A leucine on a helix is the most distinctive feature of this site: it stands at the center of the contact surface, and four side chains of the starting binder converge on it. The target is the plasmid stabilization system protein from Bacteria, and the binder is a nanobody. Every structure and every outcome described here was computed, not measured, so whether any of these designs really binds is unknown.

Target sequence: MYNLIIRPRAEKHFAKLPQKLQERVLKGLRKLESDPFQAGLDIKKLAGTQRSYRLRISEIRVIYQLDTNSHQVSVEDIDFRRTTTY

Starting binder sequence: QVQLQESGGGLVQPGGSLRLSCAASGRTSDTFSNSWFRQAPGKEREFVAVAYWEYGLIFYADSVQGRFTVSRDDAKNTVYLQMNSLKPEDTAVYYCAINLRPGGDGNYDYWGQGTQVTVSS

Here is the predicted structure of the unmutated complex.
């Protein structure tokens, strides 16, 4: 079981999501809290990062860092999925 | 209609503890979320913690994780914020807020009046 932390930016974005998406994201985050390695989660490790991952839930992506030693999931971003150009 | 009243604020030395209470009055047994925010003078209101009770999830801002704990007493219709290892930077007016339903477009249905927490030598 993991402790969830949320960056203020991610909480602010989450609070603006429509009802249906908020509920889906919360269900996904509960699964992540229970076991971040469980089957059925749409997770990808982000290349070039030490501990960053992306969880997809419908049209939402959740970016988080995972610390298995401290049992901590730090949610860095919650936003709509899209093609990102830097 | 729901009215929220915070209490338990005060003056405390660095390293000290306080427990804030957010007592709700009114007709609701179904609360989607209970949140705590704080606002220091001259600064924007800042997220501290939120609980989504139906989902068994409690989130904390990074700045308070491991020091602050949210809990509730359903019999008293009261939510608590236990604040340990307080620092001068925790000085602010603390507000509780609730949403009765998801999807408030960043808004909260009800806010309390706030309680002052001052951490100073």
């Amino acid at each position: 079981m993991y402790n969830l932390i949320i960056r203020p930016r991610a909480e602010k974005h989450f609070a603006k999501l429509p009802q249906k998406l908020q509920e889906r994201v919360l269900k996904g985050l509960r699964k992540l809290e229970s076991d971040p390695f469980q089957a059925g989660l749409d997770i990808k490790k982000l290349a070039g990062t030490q501990r960053s991952y992306r969880l997809r839930i419908s049209e939402i992506r959740v970016i988080y860092q995972l610390d298995t030693n401290s049992h901590q999931v730090s949610v860095e971003d919650i936003d709509f999925r899209r093609t990102t150009t830097y | 209609q729901v009215q929220l009243q915070e209490s338990g604020g005060g003056l405390v030395q660095p390293g000290g503890s306080l427990r804030l209470s957010c007592a709700a009055s009114g007709r609701t047994s179904d609360t989607f979320s209970n949140s705590w925010f704080r606002q220091a003078p001259g600064k924007e209101r800042e997220f501290v913690a939120v609980a989504y009770w139906e989902y068994g999830l409690i989130f904390y801002a990074d700045s308070v994780q491991g020091r602050f704990t949210v809990s509730r007493d359903d019999a008293k219709n009261t939510v608590y914020l236990q604040m340990n290892s307080l620092k001068p930077e925790d000085t602010a007016v603390y507000y509780c807020a609730i949403n009765l339903r998801p999807g408030g477009d960043g808004n909260y249905d009800y806010w309390g009046q706030g309680t002052q927490v001052t951490v100073s030598s």

Residues are numbered sequentially along each chain, not by an antibody scheme. The central leucine is the target's L26. In the starting model, the binder's F32 (CDR1) and Y52, Y55 and L57 (all CDR2) packed against it. Beside them, the binder's F59 packed against L4, I6 and L29 of the target. CDR3 lay along another part of the surface, near the target's E11, A15, Q19 and Q22.

### Variant 1: F32Y with L57I

Two substitutions were made together. The binder's F32 packed on the target's L26, while L57 packed on L26, L29 and R30. Following F32Y and L57I, this binder was predicted to bind the target about as tightly as the current lead, which stayed in place. Y32 kept its packing on L26 and added an H-bond to Q22; I57 kept its contacts and reached L4. Both changes were conservative, which probably explains the small effect.

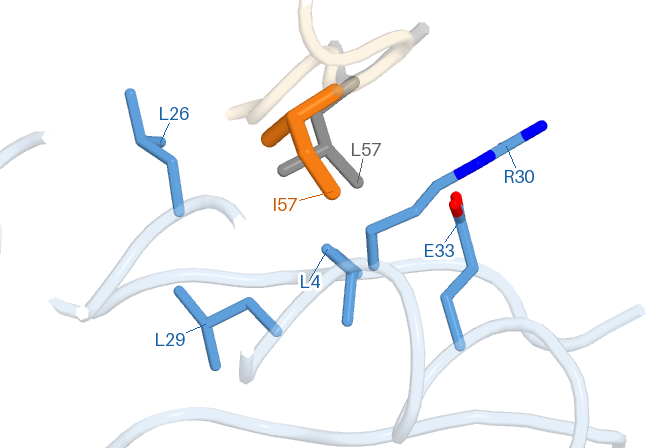
Close-up of L57I, with the old side chain in gray, the new one in orange and the target's L4, L26, L29, R30 and E33 in blue. Only one of the repeated predictions is pictured each time, with dashes for its possible hydrogen bonds; the text follows the consensus of the predictions, so the two can differ.

### Variant 2: F32K

This substitution replaced the same CDR1 phenylalanine, which packed on the target's L26, with lysine. Our model estimated that F32K greatly diminished binding, and the lead was unchanged. K32 could not be placed with any confidence, so its contacts cannot be read. The likely problem was the loss of the aromatic ring that had covered L26.

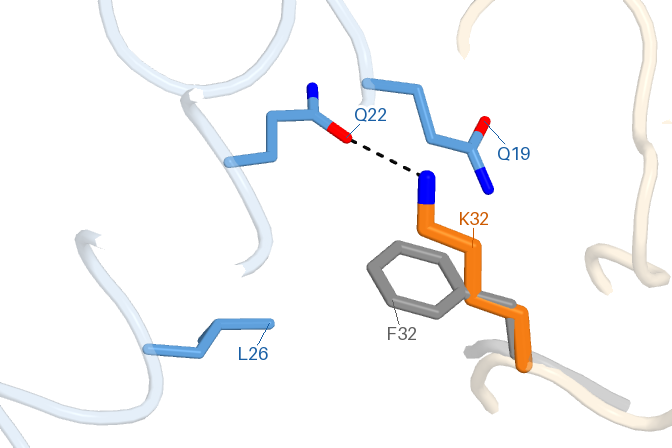
Close-up of F32K, with the target's Q19, Q22 and L26 drawn.

### Variant 3: F59Y

F59, in CDR2, packed on the target's L4, I6 and L29, a greasy patch. Tyrosine kept the ring and added a hydroxyl. Following F59Y, the complex with the target was predicted to be less stable, by a plain margin, and the lead stayed as it was. Y59 still packed on all three residues, but the binder's L57 lost its contact with L29. The added polar group was probably a poor match for such oily surroundings.

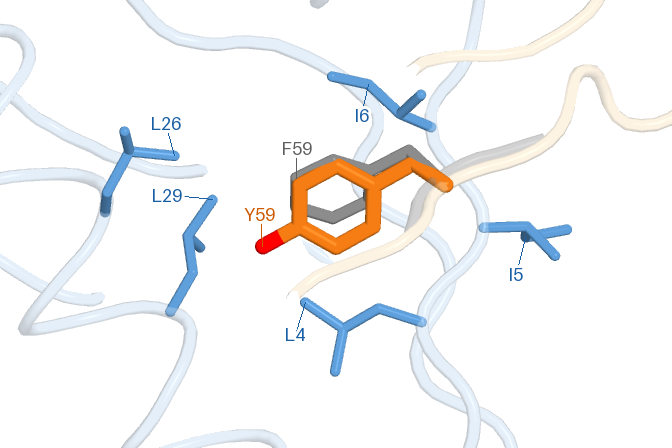
Close-up of F59Y, with the target's L4, I5, I6, L26 and L29 drawn.

### Variant 4: G106Y

G106, in CDR3, has no side chain; its backbone H-bonded to the backbone of the target's A15. The substitution put a large aromatic side chain there. Once G106Y was made, the interaction with the target was predicted to be severely undermined, and the variant was not carried forward. The model gave no trustworthy position for Y106. A bulky side chain may simply not have fitted where the backbone ran so close to the target.

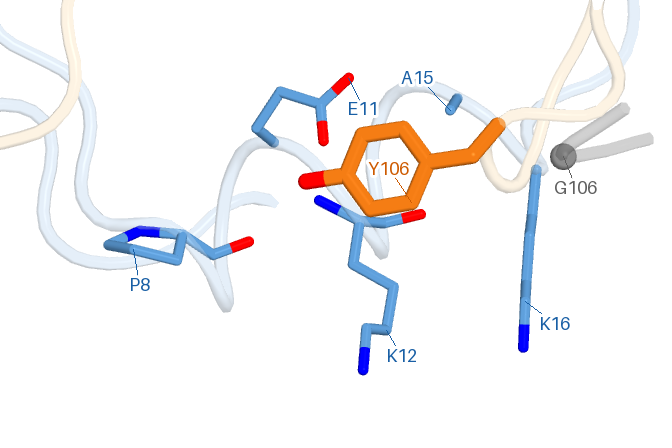
Close-up of G106Y, the variant laid onto the earlier design's pose, with the target's P8, E11, K12, A15 and K16 drawn.

### Variant 5: G103R

G103, also in CDR3, used its backbone to H-bond to the target's Q22. Arginine brought a long, positively charged side chain. Following G103R, this binder was predicted to bind about as tightly as the current lead, which was kept. R103 held no steady contact with the target and the bond to Q22 disappeared, while the binder's F47 gained packing on P8. The lost backbone bond was probably worth little on its own.

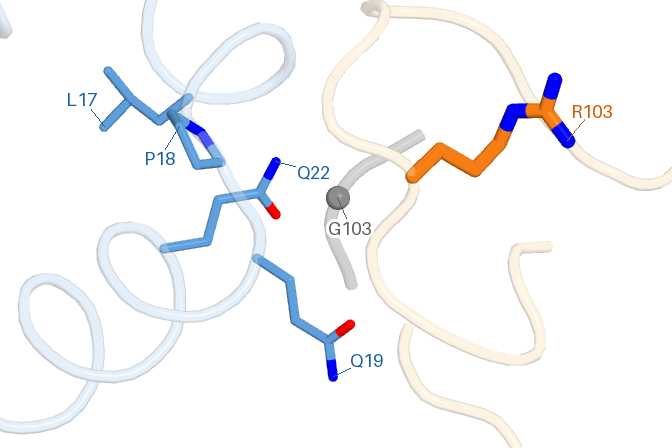
Close-up of G103R, with the target's L17, P18, Q19 and Q22 drawn.

### Variant 6: G106E

This variant returned to G106 and its backbone bond with the target's A15, this time introducing glutamate. Our model estimated that G106E greatly diminished binding, so the lead stood. E106 made only a marginal contact with Q19, and the bond to A15 was gone. As with tyrosine, the likely fault was having any sizable side chain in place of glycine.

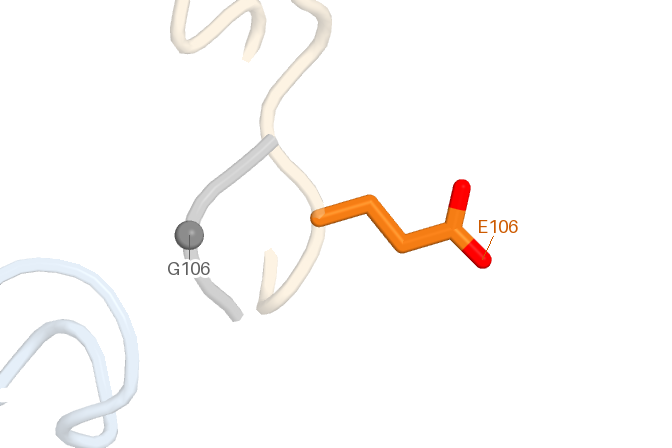
Close-up of G106E, the old binder laid onto the new pose, with no target residue close enough to be drawn.

### Variant 7: F59R

Here the F59 ring, packed on the target's L4, I6 and L29, was exchanged for arginine. Following F59R, the complex with the target was predicted to be far less stable, and the lead was retained. R59 had no reliable placement. A charged side chain was probably unsuited to a patch lined with leucine and isoleucine.

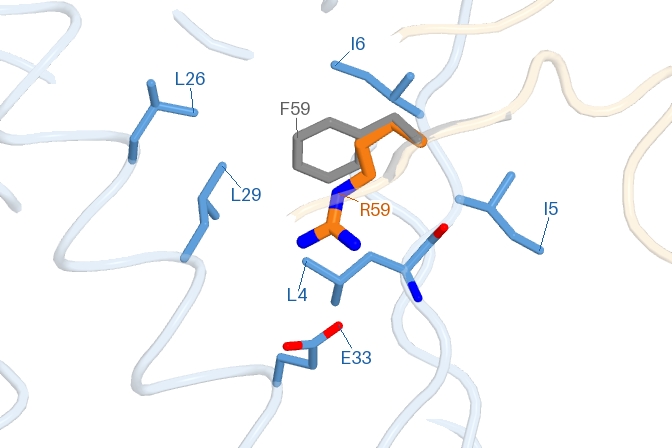
Close-up of F59R, the variant laid onto the earlier design's pose, with the target's L4, I5, I6, L26, L29 and E33 drawn.

### Variant 8: Y55R with G103L

Two substitutions were combined. The CDR2 residue Y55 packed on the target's L26 and K27, and the backbone of G103 H-bonded to Q22. Once Y55R and G103L were made, the interaction with the target was predicted to be severely undermined, and neither was kept. Neither new residue could be placed confidently. Arginine would have brought positive charge toward K27, a plausible cause, but this pair alone could not separate the two effects.

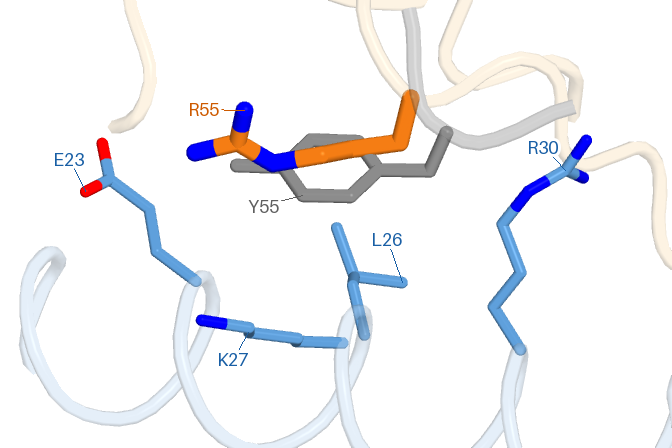
Close-up of Y55R, with the target's E23, L26, K27 and R30 drawn.

### Variant 9: F59H

Histidine replaced F59, keeping a ring but a smaller and more polar one, against the same L4, I6 and L29 of the target. Following F59H, this binder was predicted to bind the target far less tightly, and the lead did not change. H59 had no dependable position. Polarity in a greasy patch was again the likeliest reason.

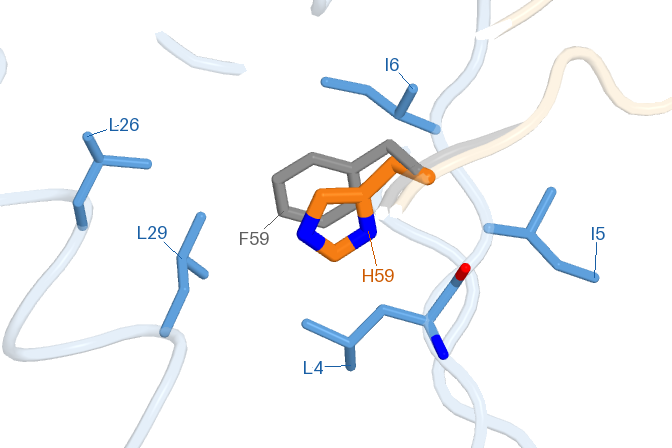
Close-up of F59H, the variant laid onto the earlier design's pose, with the target's L4, I5, I6, L26 and L29 drawn.

### Variant 10: Y55R

This variant tested Y55R without the change at G103. The original tyrosine packed on the target's L26 and K27. Our model estimated that Y55R by itself greatly diminished binding, and the lead was kept. R55 could not be located with confidence. The substitution was thus enough to cause a large loss, probably because it traded an aromatic ring for positive charge near K27.

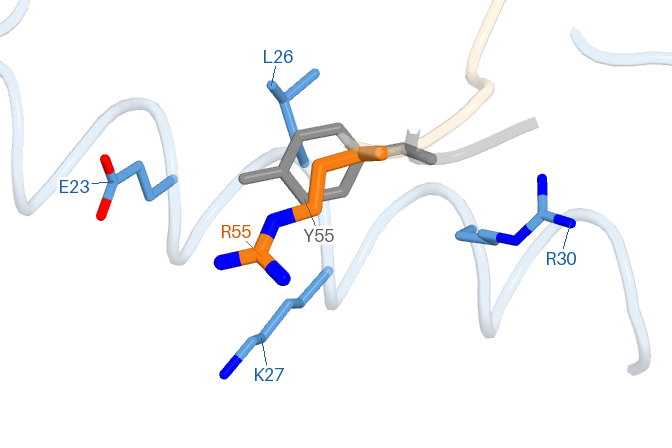
Close-up of Y55R, with the target's E23, L26, K27 and R30 drawn.

### Variant 11: P102H

P102, in CDR3, packed on the target's Q19 and E23. Histidine offered a polar ring instead. Following P102H, the complex was predicted to be about equally stable, so the lead stayed. H102 packed on Q19 and H-bonded to it through both backbone and side chain, but no longer touched E23; the backbone of G106 also bonded to that of L17. The new polar contacts perhaps only offset what was lost.

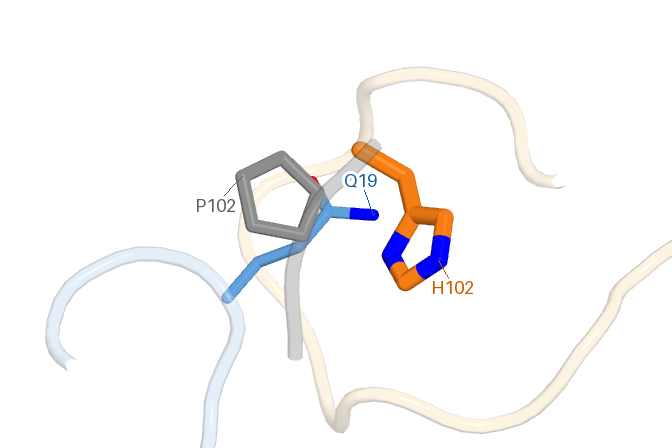
Close-up of P102H, the old binder laid onto the new pose, with the target's Q19 drawn.

### Variant 12: Y52D

Y52, in CDR2, packed its ring on the target's F14 and L26. Aspartate is smaller and negatively charged. Once Y52D was made, the interaction with the target was predicted to be severely undermined, and the variant was set aside. D52 had no trustworthy pose. A short acidic side chain probably could not replace an aromatic ring against two hydrophobic residues.

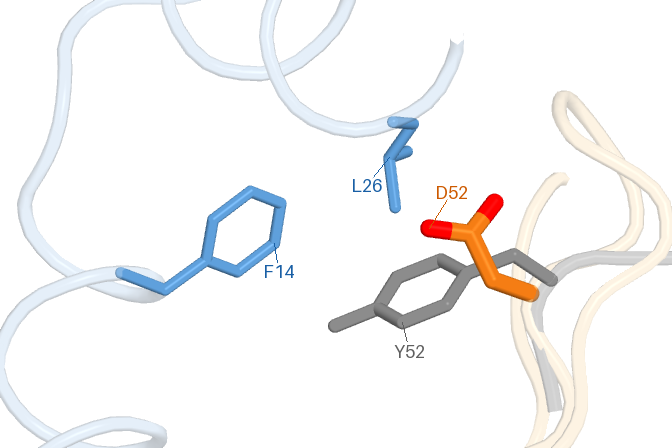
Close-up of Y52D, the variant laid onto the earlier design's pose, with the target's F14 and L26 drawn.

### Variant 13: N34T

N34, in CDR1, had no steady contact with the target, and the substitution exchanged one small polar residue for another. Following N34T, this binder was predicted to bind the target more tightly, by a plain margin, and it became the current lead. T34 made no steady contact either. The binder's F47 gained packing on P8, but the contacts do not really explain the gain.

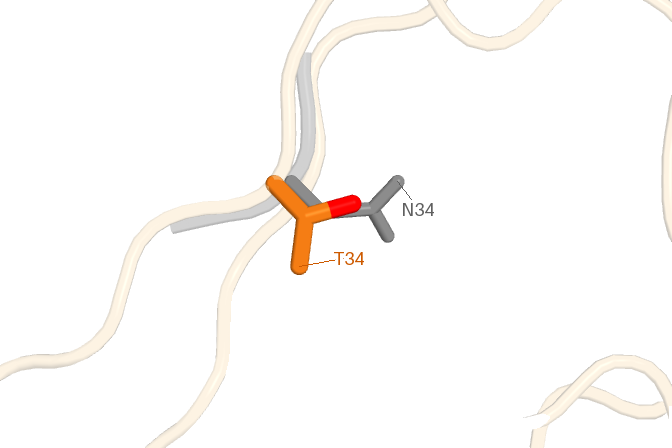
Close-up of N34T, with no target residue close enough to be drawn.

### Variant 14: L57W with G103L

In the new lead, L57 packed on the target's L26, L29, R30 and E33, and G103 kept its backbone bond to Q22. Both were substituted. Our model estimated that L57W and G103L together greatly diminished binding, and the lead was unchanged. Neither new side chain was placed reliably. Tryptophan may have been too large for leucine's place, but the pair leaves the blame undivided.

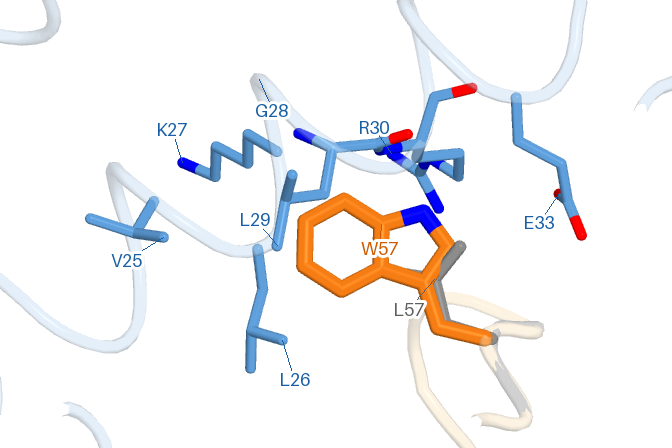
Close-up of L57W, the variant laid onto the earlier design's pose, with the target's V25, L26, K27, G28, L29, R30 and E33 drawn.

### Variant 15: D30N with F32Y

Both substitutions fell in CDR1. D30 had no steady contact with the target, and F32 packed on L26. Following D30N and F32Y, the complex with the target was predicted to be plainly more stable, and both changes entered the current lead. N30 still touched nothing steadily. Y32 packed on L26 and H-bonded to Q22, while G103 lost its backbone bond to Q22. The new H-bond may have helped, but D30N's share is unknown.

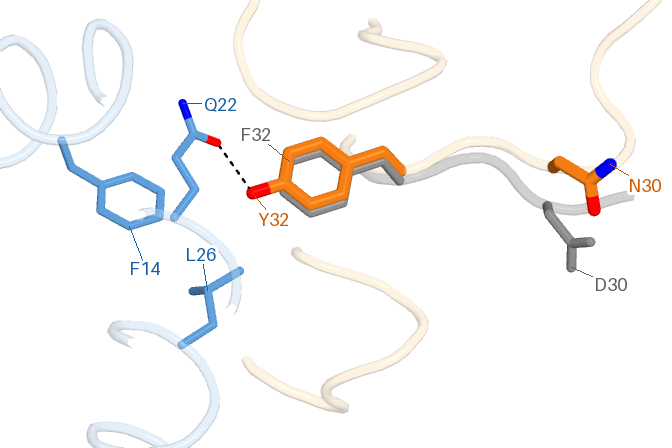
Close-up of F32Y and D30N, with the target's F14, Q22 and L26 drawn.

### Variant 16: N99R

N99, in CDR3, had no steady contact with the target. Arginine added length and positive charge. Once N99R was made, the interaction with the target was predicted to be strengthened, by a plain margin, and the variant became the current lead. R99 formed a salt bridge with E11, and the binder's Y52 gained an H-bond to the same residue. Some packing went: F47 on E11, L57 on L4 and P102 on Q22. Opposite charges meeting at E11 probably outweighed those losses.

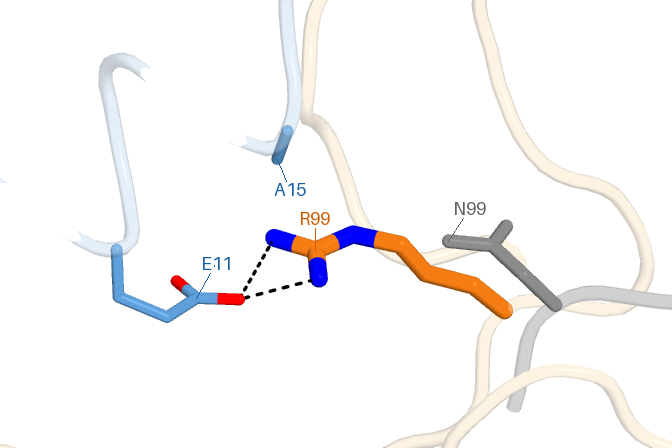
Close-up of N99R, with the target's E11 and A15 drawn.

### Variant 17: R99N with Y108Q

One substitution reversed the arginine that bridged to the target's E11; the other replaced Y108, a CDR3 residue that only grazed E11. Following R99N and Y108Q, this binder was predicted to bind the target far less tightly, and the lead held. Neither new residue had a steady contact, and Y52 lost its H-bond to E11, though G103 recovered its bond to Q22. Losing the salt bridge probably mattered. Since R99N alone would only restore the previous lead, the size of the drop suggests that Y108Q also hurt.

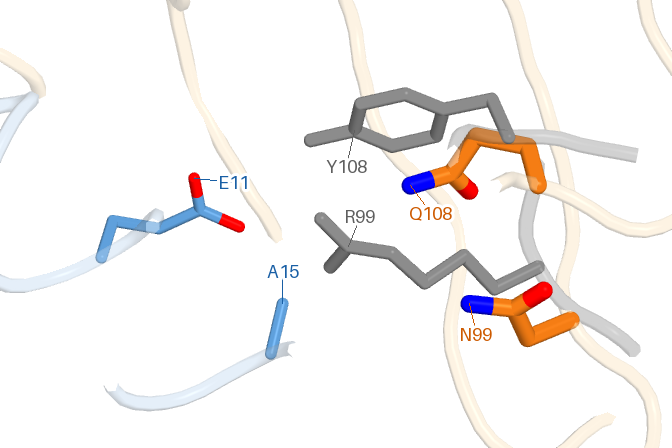
Close-up of R99N and Y108Q, with the target's E11 and A15 drawn.

### Variant 18: Y32I

Y32 packed on the target's L26 and H-bonded to Q22. Isoleucine kept the hydrophobic character but had neither ring nor hydroxyl. Our model estimated that Y32I greatly diminished binding, and the lead remained as it was. I32 made no steady contact. Other contacts shifted, with L57 leaving E33 and R99 packing on A15. An aliphatic side chain was probably no substitute for the aromatic one here.

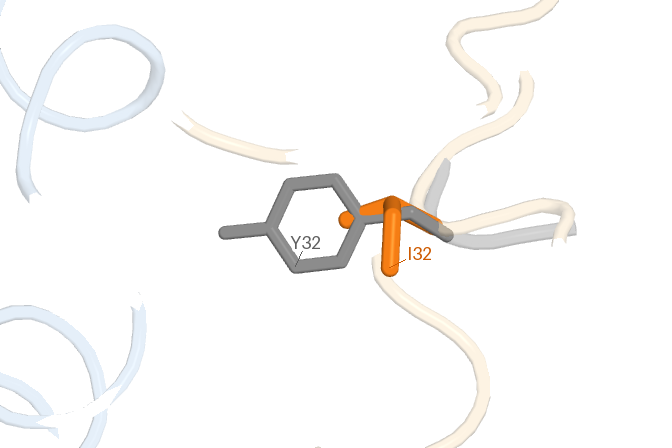
Close-up of Y32I, the old binder laid onto the new pose, with no target residue close enough to be drawn.

### The resulting design

The best design was the one reached with N99R, carrying D30N, F32Y, N34T and N99R relative to the start. It was predicted to bind far better than the starting binder, with a confidently modelled interface.

Final binder sequence: QVQLQESGGGLVQPGGSLRLSCAASGRTSNTYSTSWFRQAPGKEREFVAVAYWEYGLIFYADSVQGRFTVSRDDAKNTVYLQMNSLKPEDTAVYYCAIRLRPGGDGNYDYWGQGTQVTVSS

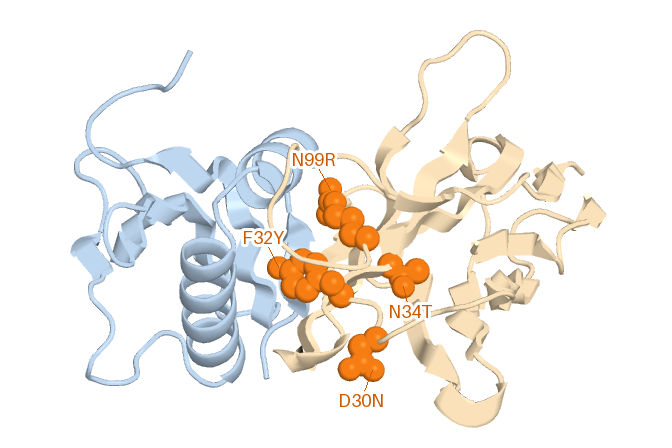
The whole final complex, with the target in pale blue, the binder in pale orange and the side chains that differ from the start as orange spheres.

### What this target wants from a binder

The predictions favor an aromatic cluster over the target's L26. Position 32 needed a ring: phenylalanine and tyrosine both served, while lysine and isoleucine failed. Tyrosine is the residue to keep at 52 and 55, where aspartate and arginine, respectively, were costly. Position 57 suited leucine, and isoleucine was tolerated alongside F32Y; tryptophan is doubtful, having been tried only with G103L.

Position 59 called for phenylalanine against L4, I6 and L29. Even tyrosine cost something there, and histidine and arginine cost far more.

In CDR3, the predictions favor arginine at 99 to meet the acidic E11, and glycine at 106, where both larger residues failed. Y108 is probably worth keeping, though its replacement was tested only together with the loss of R99. Positions 102 and 103 were more forgiving: histidine and arginine, respectively, changed little. G103L appeared only in failing pairs, so it remains unjudged.

The gain from N34T came without direct contact, and D30N was never separated from F32Y, so neither supports a firm rule. Above all, the predictions advise against putting charge into the hydrophobic contacts at 32, 52, 55 and 59, and against adding bulk at 106.